A leucine on a loop of the target, a bacterial macro domain protein, lies against a tyrosine and a methionine of the starting nanobody. The rest of the site consists mostly of neighboring loops and a helical surface.

Target sequence: MAFSIVHGDIVTMDTDAIVNAANSQLLAGSGVCGAIFRAAGERAGELQAECLAKAPCPTGQSVLTDSYGLKAKYIIHTVGPVWQGGTQGEKDLLYSCYRTALDLAADAQCKSIAFPLISAGIFGYPKEEALAVARQAVTDFLAQGDMDVRLVLYP

Starting nanobody: EVQLVESGGGVVQPGGSLRLSCAASGFTIGDYNMYWYRQAAGIERELIATIMFYDVPAYVDSVKGRFTISRDNSENTMYLQMNSLRAEDTGLYYCARMLGSNPEKVYWGQGTLVTVSS

Here is the predicted structure of the unmutated complex.
């Protein structure tokens, strides 16, 4: 069990699961989400179809799908909060993203998982605060669980 | 200055066909994921089809096999071919483009009405 921070492209990770920074409708988007759907290539339609069957996913929650040809076995789609100044429960929702994704990975018998920095892109969550939430959530999980956790920061 | 204008709606009997168009201006339609939604009276808009990069389509189960999404980048226009129409397909049909990755921040057209009745 370990927690590490790396720089790279999440779609290339060989962890058992990778986490998608998803929207609540689980639609192909931009950023990390766009990269994941592009990496699925000709199977992106199959990925979108499974996502549509499981949508909507509320903010702070996660769903698991097949990876549709990526190195990881699973994609865990988590819906981070849109930053509204920090007074609308954003911290607790972001914490829940990490915890629900880790729980899904554990339930799927994953030994390893790679996360992006959830909500820190176009959702506007301040990067330093988002990182602190990620560290706390992973630390709390590892106190009672066993997982190789990788936080992947985009270059 | 982004605008989406739907057309092609009308009244059709069950089992019939319609082709909807979505004319886009202010952006290049081929550079974006595009969507068709529909809204029956008293119900929230529901996504029914999307066309992703490289013209990769996806559909909800209720329309799969009956509807075909496409686009013509030279005309900056998206289409929805609707076959084997049913009464439950009645509603206002909207094309949409997301603003970023947030599905609640969307450029909408005005909608085109489809009525399926005998």
């Amino acid at each position: 069990m370990a927690f590490s921070i790396v720089h790279g492209d999440i779609v290339t990770m060989d962890t058992d699961a990778i986490v998608n920074a998803a929207n609540s409708q689980l639609l192909a988007g931009s950023g990390v989400c766009g990269a994941i759907f592009r990496a699925a290539g000709e199977r992106a339609g199959e990925l979108q179809a499974e996502c549509l069957a499981k949508a909507p996913c509320p903010t702070g929650q996660s769903v698991l799908t097949d990876s549709y040809g990526l190195k990881a076995k699973y994609i865990i789609h988590t819906v981070g909060p849109v930053w509204q100044g920090g007074t609308q429960g954003e911290k607790d929702l972001l914490y829940s993203c990490y915890r629900t994704a880790l729980d899904l990975a554990a339930d799927a018998q994953c030994k390893s998982i790679a996360f992006p920095l959830i909500s820190a892109g176009i959702f506007g969550y301040p990067k330093e605060e988002a990182l602190a939430v990620a560290r706390q959530a992973v630390t709390d999980f590892l106190a009672q669980g066993d997982m190789d956790v990788r936080l992947v920061l985009y270059p | 200055e982004v605008q989406l204008v739907e057309s092609g709606g009308g009244v059709v009997q069950p089992g019939g066909s319609l082709r909807l168009s979505c004319a886009a201006s202010g952006f290049t339609i081929g550079d974006y994921n595009m969507y068709w939604y529909r809204q029956a009276a008293g119900i929230e808009r529901e996504l029914i089809a999307t066309i992703m990069f490289y013209d990769v389509p996806a559909y909800v189960d209720s329309v799969k096999g009956r509807f075909t999404i496409s686009r013509d980048n030279s005309e900056n226009t998206m289409y929805l071919q609707m076959n084997s129409l049913r009464a439950e397909d009645t509603g206002l049909y909207y094309c949409a483009r997301m603003l970023g990755s947030n599905p609640e921040k969307v450029y909408w057209g005005q909608g085109t009405l489809v009525t399926v009745s005998s």

All structures here are computed, and the effect of each substitution is judged from a prediction of the interface, with nothing measured. Numbering is sequential along each chain and follows no antibody scheme. Each step alters the baseline, the best design up to that point.

The first step is V to F at position 106, in the binder's CDR3, where valine has no stable contact with the target. The substitution is predicted to improve binding and enters the baseline. F106 just grazes target L27, while binder S101 loses its hydrogen bond to the backbone of target S30. The longer side chain probably begins to cover a hydrophobic surface beyond valine's reach.

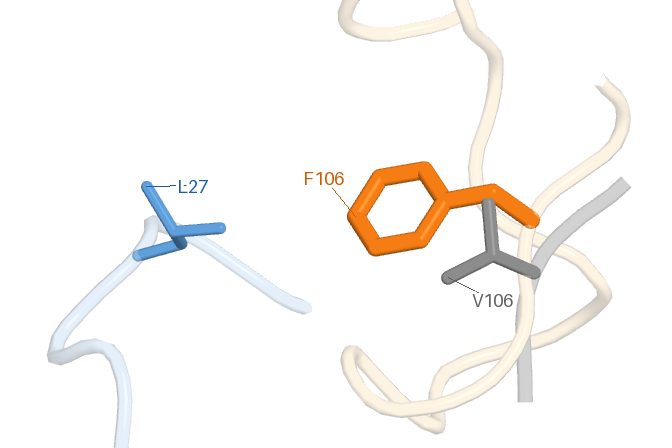
V to F at binder position 106, with the old side chain in gray, the new one in orange and target L27 in blue. Each close-up shows one of several predicted models, with close polar atoms joined by dashes; the text counts only contacts that most of the models share.

Next comes G to E at position 100, a CDR3 glycine with no lasting target contact. The variant outperforms the baseline in silico by a wide margin and is kept. E100 only brushes target I122, but elsewhere binder P103 gains contact with target F123, binder E104 meets target S24, and binder Y35 recovers its starting hydrogen bond to the backbone of target A28. Replacing a flexible glycine may settle the loop in a shape that helps its neighbors.

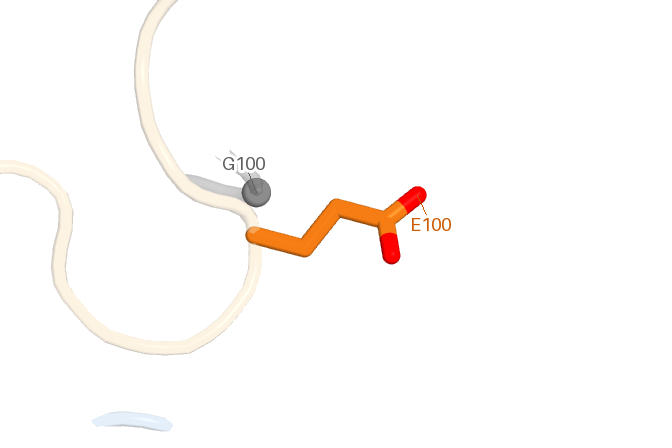
G to E at binder position 100, with no target residue near enough to be drawn.

F to L at position 106 replaces a ring that now rests against target L27. This is predicted to impair binding. Leucine makes no steady contact, and binder P103 loses target N23, suggesting that hydrophobicity without enough reach is insufficient here.

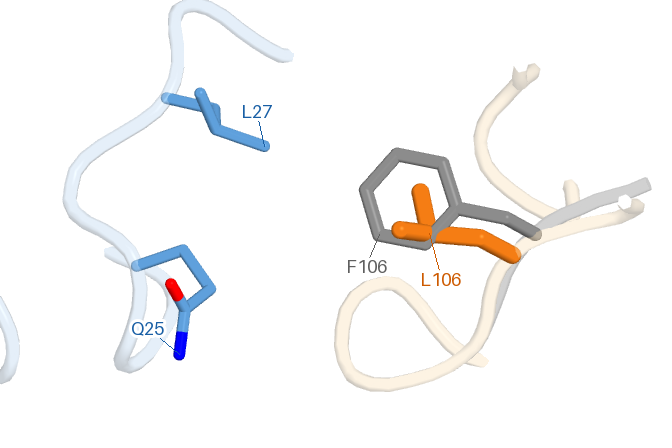
F to L at binder position 106, beside target Q25 and L27.

The CDR3 proline that lies against target N23 and F123 changes next, with P to I at position 103. The variant underperforms in silico. Isoleucine keeps F123 and trades N23 for target I122. Proline's ring restricts the backbone, which may matter more than added hydrophobic contact.

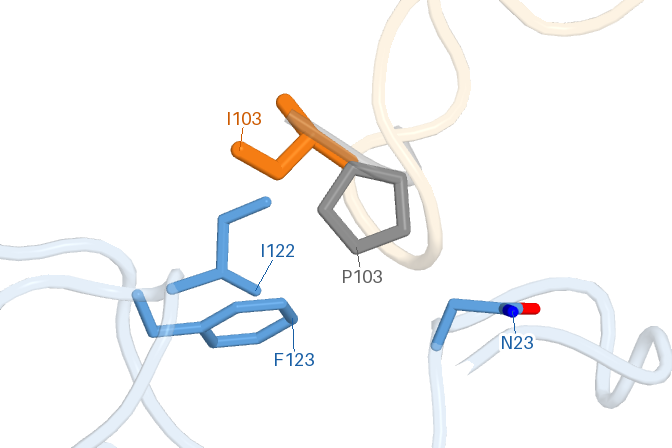
P to I at binder position 103, with target N23, I122 and F123.

P to F at position 103 puts an aromatic ring in place of the same proline, again next to target N23 and F123. It is predicted to impair binding, so proline stays. Phenylalanine reaches target S30, I122 and F123 but also gives up N23. Both replacements point to the value of that contact, of proline's rigidity, or of both.

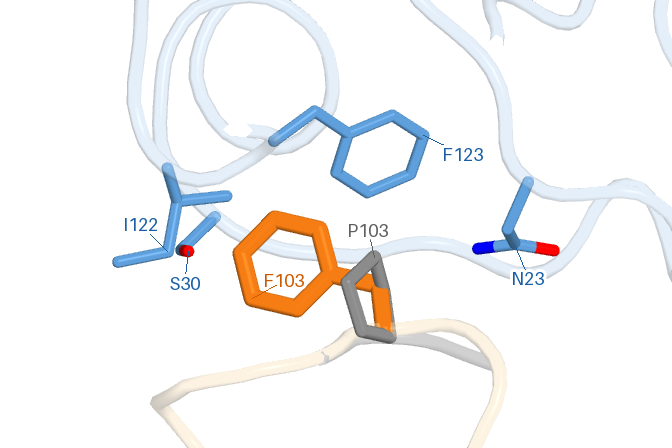
P to F at binder position 103, among target N23, S30, I122 and F123.

In CDR2, M to Y at position 52 alters a residue nestled among target A28, F37, A44 and Q48. The variant underperforms severely in silico. No reliable pose emerges, so its contacts cannot be read. A rigid ring may simply not fit a space that flexible methionine can follow.

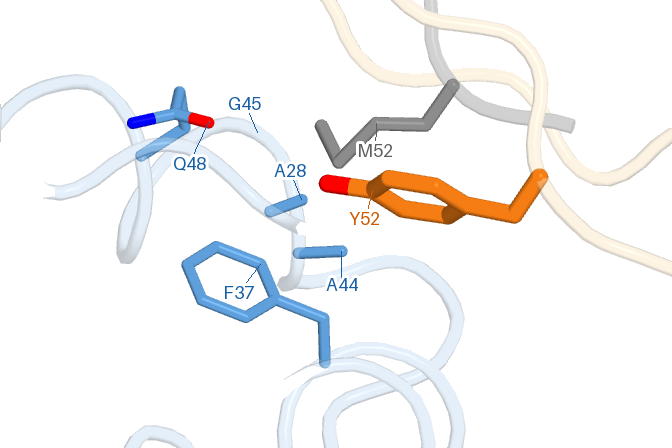
M to Y at binder position 52, with target A28, F37, A44, G45 and Q48.

F to V at position 106 exchanges the ring on target L27 for the starting residue, this time with binder E100 present. The substitution is predicted to impair binding greatly. Valine again finds no stable contact. The gap is wider than in the first step, perhaps because the ring contributes more once the loop carries E100.

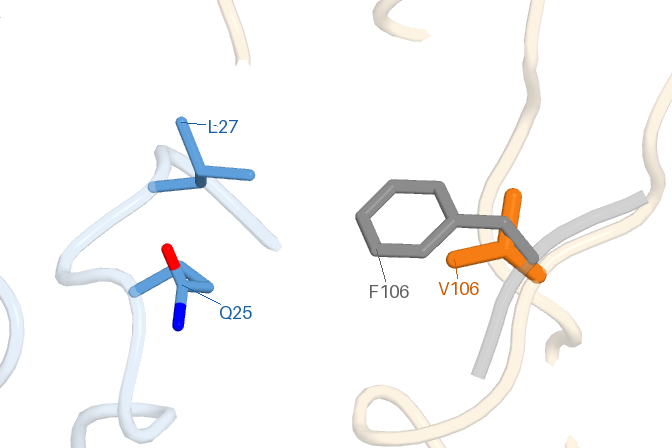
F to V at binder position 106, near target Q25 and L27.

The following step, N to W at position 33, replaces a CDR1 asparagine that hydrogen bonds to the backbone of target A28. In silico, it falls far below the baseline. Tryptophan lies against target A28 and G29 without that bond, and binder V56 loses target A44. Bulk seems a poor exchange for a well-placed polar group.

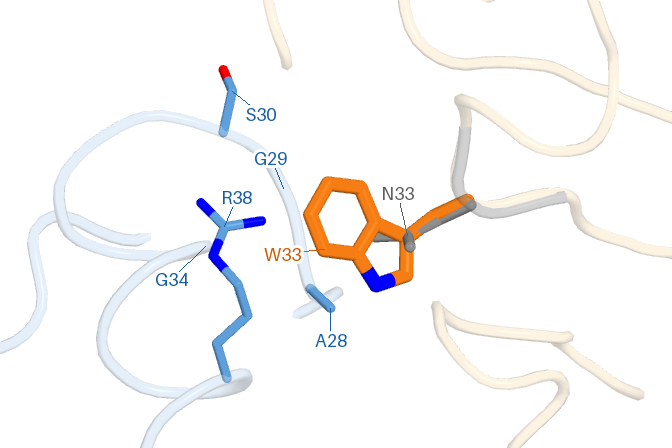
N to W at binder position 33, with target A28, G29, S30, G34 and R38.

F to S at position 106 puts a small polar residue where the ring covers target L27. The variant underperforms heavily in silico. Serine holds no steady contact, binder M98 loses L27, and binder P103 leaves target N23 and F123. Binder E100 now touches target G29 and hydrogen bonds to target S30, which suggests that CDR3 rearranges without the ring.

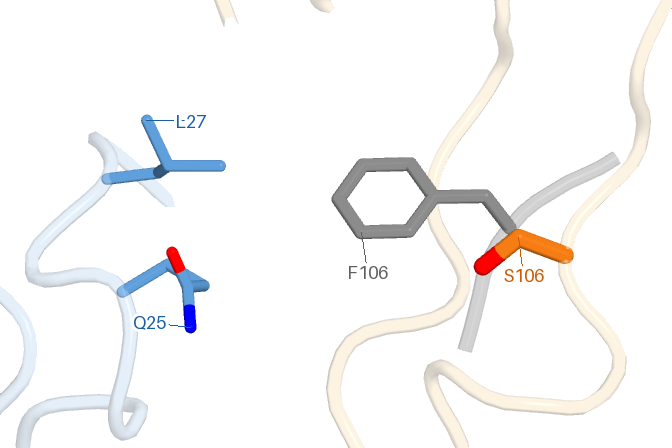
F to S at binder position 106, alongside target Q25 and L27.

M to E at position 52 brings a charge to where methionine meets target A28, F37, A44 and Q48. This is predicted to impair binding sharply. Glutamate retains only A28 and F37, and burying a carboxylate in such largely nonpolar surroundings is probably costly.

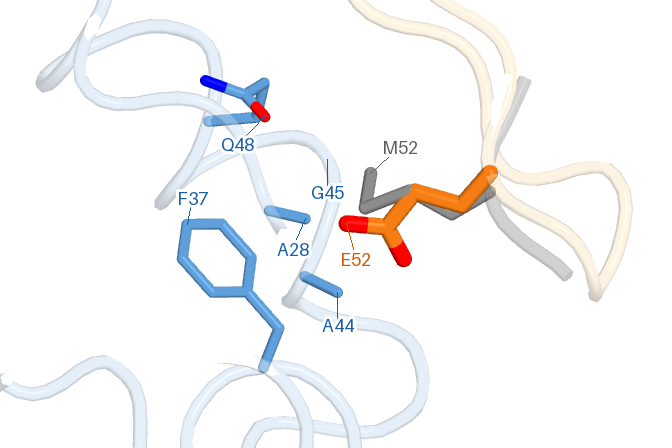
M to E at binder position 52, among target A28, F37, A44, G45 and Q48.

Y to I at position 59 changes a CDR2 tyrosine that only skims target L52. The variant underperforms in silico. Isoleucine has no persistent target contact, but so small a change in contacts does not really explain the result.

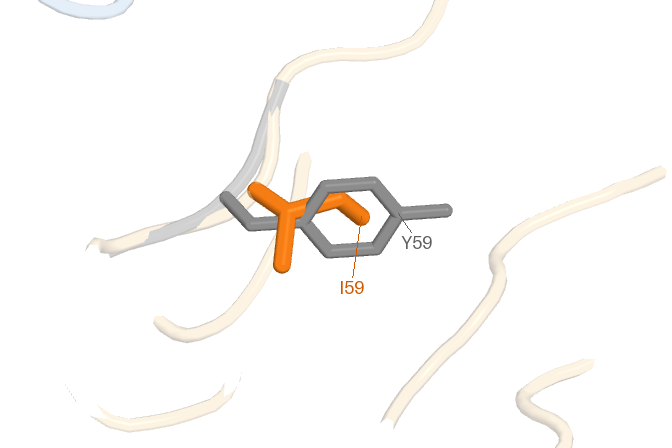
Y to I at binder position 59, with no target residue close enough to show.

N to Q at position 33 lengthens the amide side chain that bonds to the backbone of target A28. The substitution is predicted to impair binding. Glutamine still touches A28 but hydrogen bonds to target Q48 instead, and binder V56 loses target A44. Together with the tryptophan result, this suggests that asparagine's length suits the backbone bond.

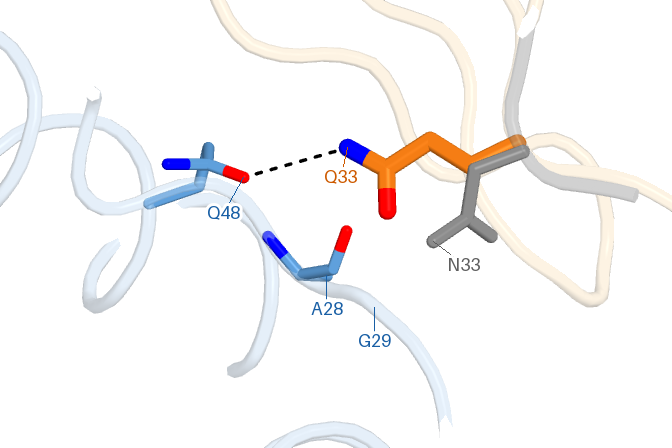
N to Q at binder position 33, with target A28, G29 and Q48.

F to W at position 106 enlarges the aromatic group that sits on target L27. The variant underperforms by a large margin in silico. Tryptophan contacts target Q25 and L27, and binder S101 gains target I122, but binder E104 loses its packing against target N23 and S24 and its bond to the S24 backbone. The larger ring probably displaces part of the loop, whereas the smaller residues fail to reach L27.

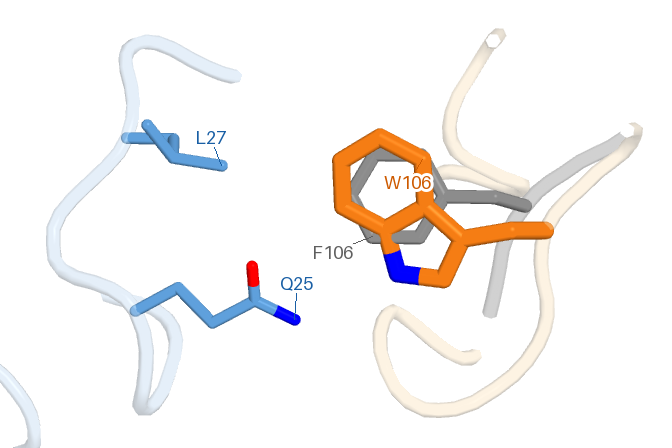
F to W at binder position 106, next to target Q25 and L27.

V to I at position 56 adds a carbon to a CDR2 side chain that touches target A44. This is predicted to improve binding, and the variant becomes the baseline. Isoleucine has the same partner and may simply fill the space over the small alanine more fully.

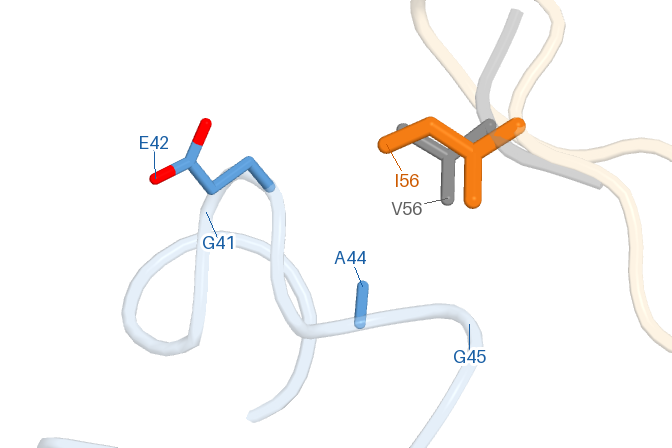
V to I at binder position 56, with target G41, E42, A44 and G45.

T to Q at position 50 extends a CDR2 residue that leans on target Q48. The variant underperforms in silico. Glutamine keeps that contact and adds a hydrogen bond to Q48, yet binder M52 and I56 both lose target A44. The new bond apparently comes at the expense of nearby hydrophobic packing.

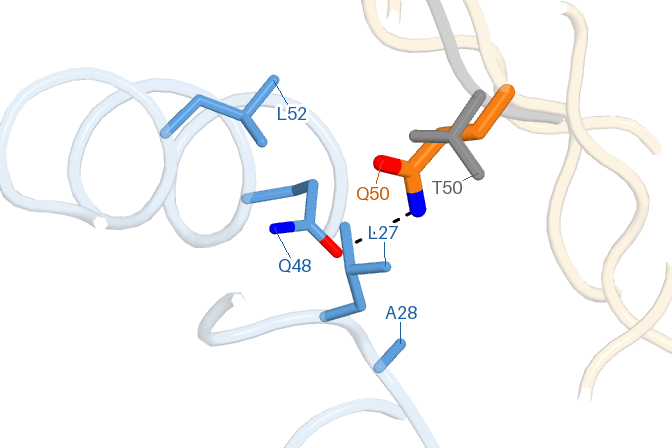
T to Q at binder position 50, with target L27, A28, Q48 and L52.

I to R at position 56 replaces the isoleucine on target A44 with a long, positively charged side chain. It is predicted to impair binding. Arginine lies along target G41 and E42 and hydrogen bonds to the G41 backbone, but neither it nor binder M52 touches A44. Polar contacts again seem not to repay that loss.

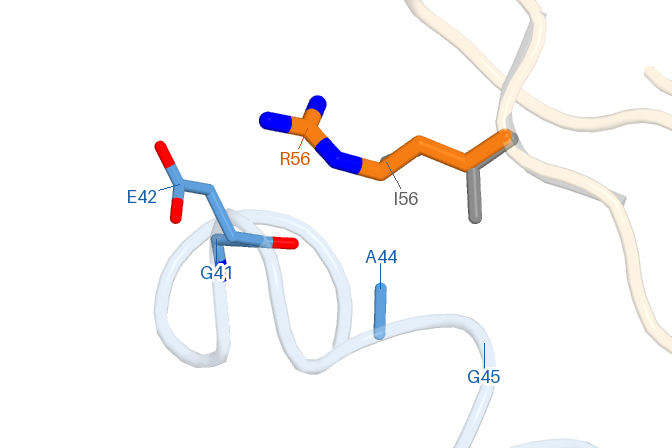
I to R at binder position 56, beside target G41, E42, A44 and G45.

The best design of the series carries I56, E100 and F106. It far outperforms the start in silico, and its interface is predicted with confidence.

Final nanobody: EVQLVESGGGVVQPGGSLRLSCAASGFTIGDYNMYWYRQAAGIERELIATIMFYDIPAYVDSVKGRFTISRDNSENTMYLQMNSLRAEDTGLYYCARMLESNPEKFYWGQGTLVTVSS

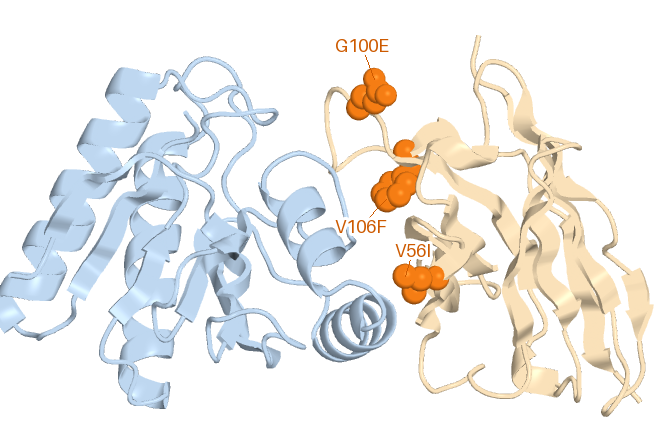
The whole final complex, with the target in pale blue, the binder in pale orange and the side chains that differ from the start as orange spheres.

Against this target, the predictions favor a binder that covers target L27 with Y35, M98 and F106, and hydrogen bonds to the backbone of target A28 through N33 and Y35. Phenylalanine fares better at binder position 106 than the smaller or larger residues tried, and position 33 prefers the short amide. Around target A44, they favor flexible, nonpolar M52 and branched I56 on the binder, with a compact T50 against target Q48. In CDR3, they favor glutamate over glycine at 100 and proline at 103, in a loop that sets P103 against target N23, I122 and F123 and lets E104 bond to target S24. Binder Y59 is also preferred to isoleucine, for unclear reasons. The predictions argue against a bulky ring or a negative charge at binder position 52, and against longer side chains that win new contacts by giving up existing ones with target N23, S24, A28 or A44.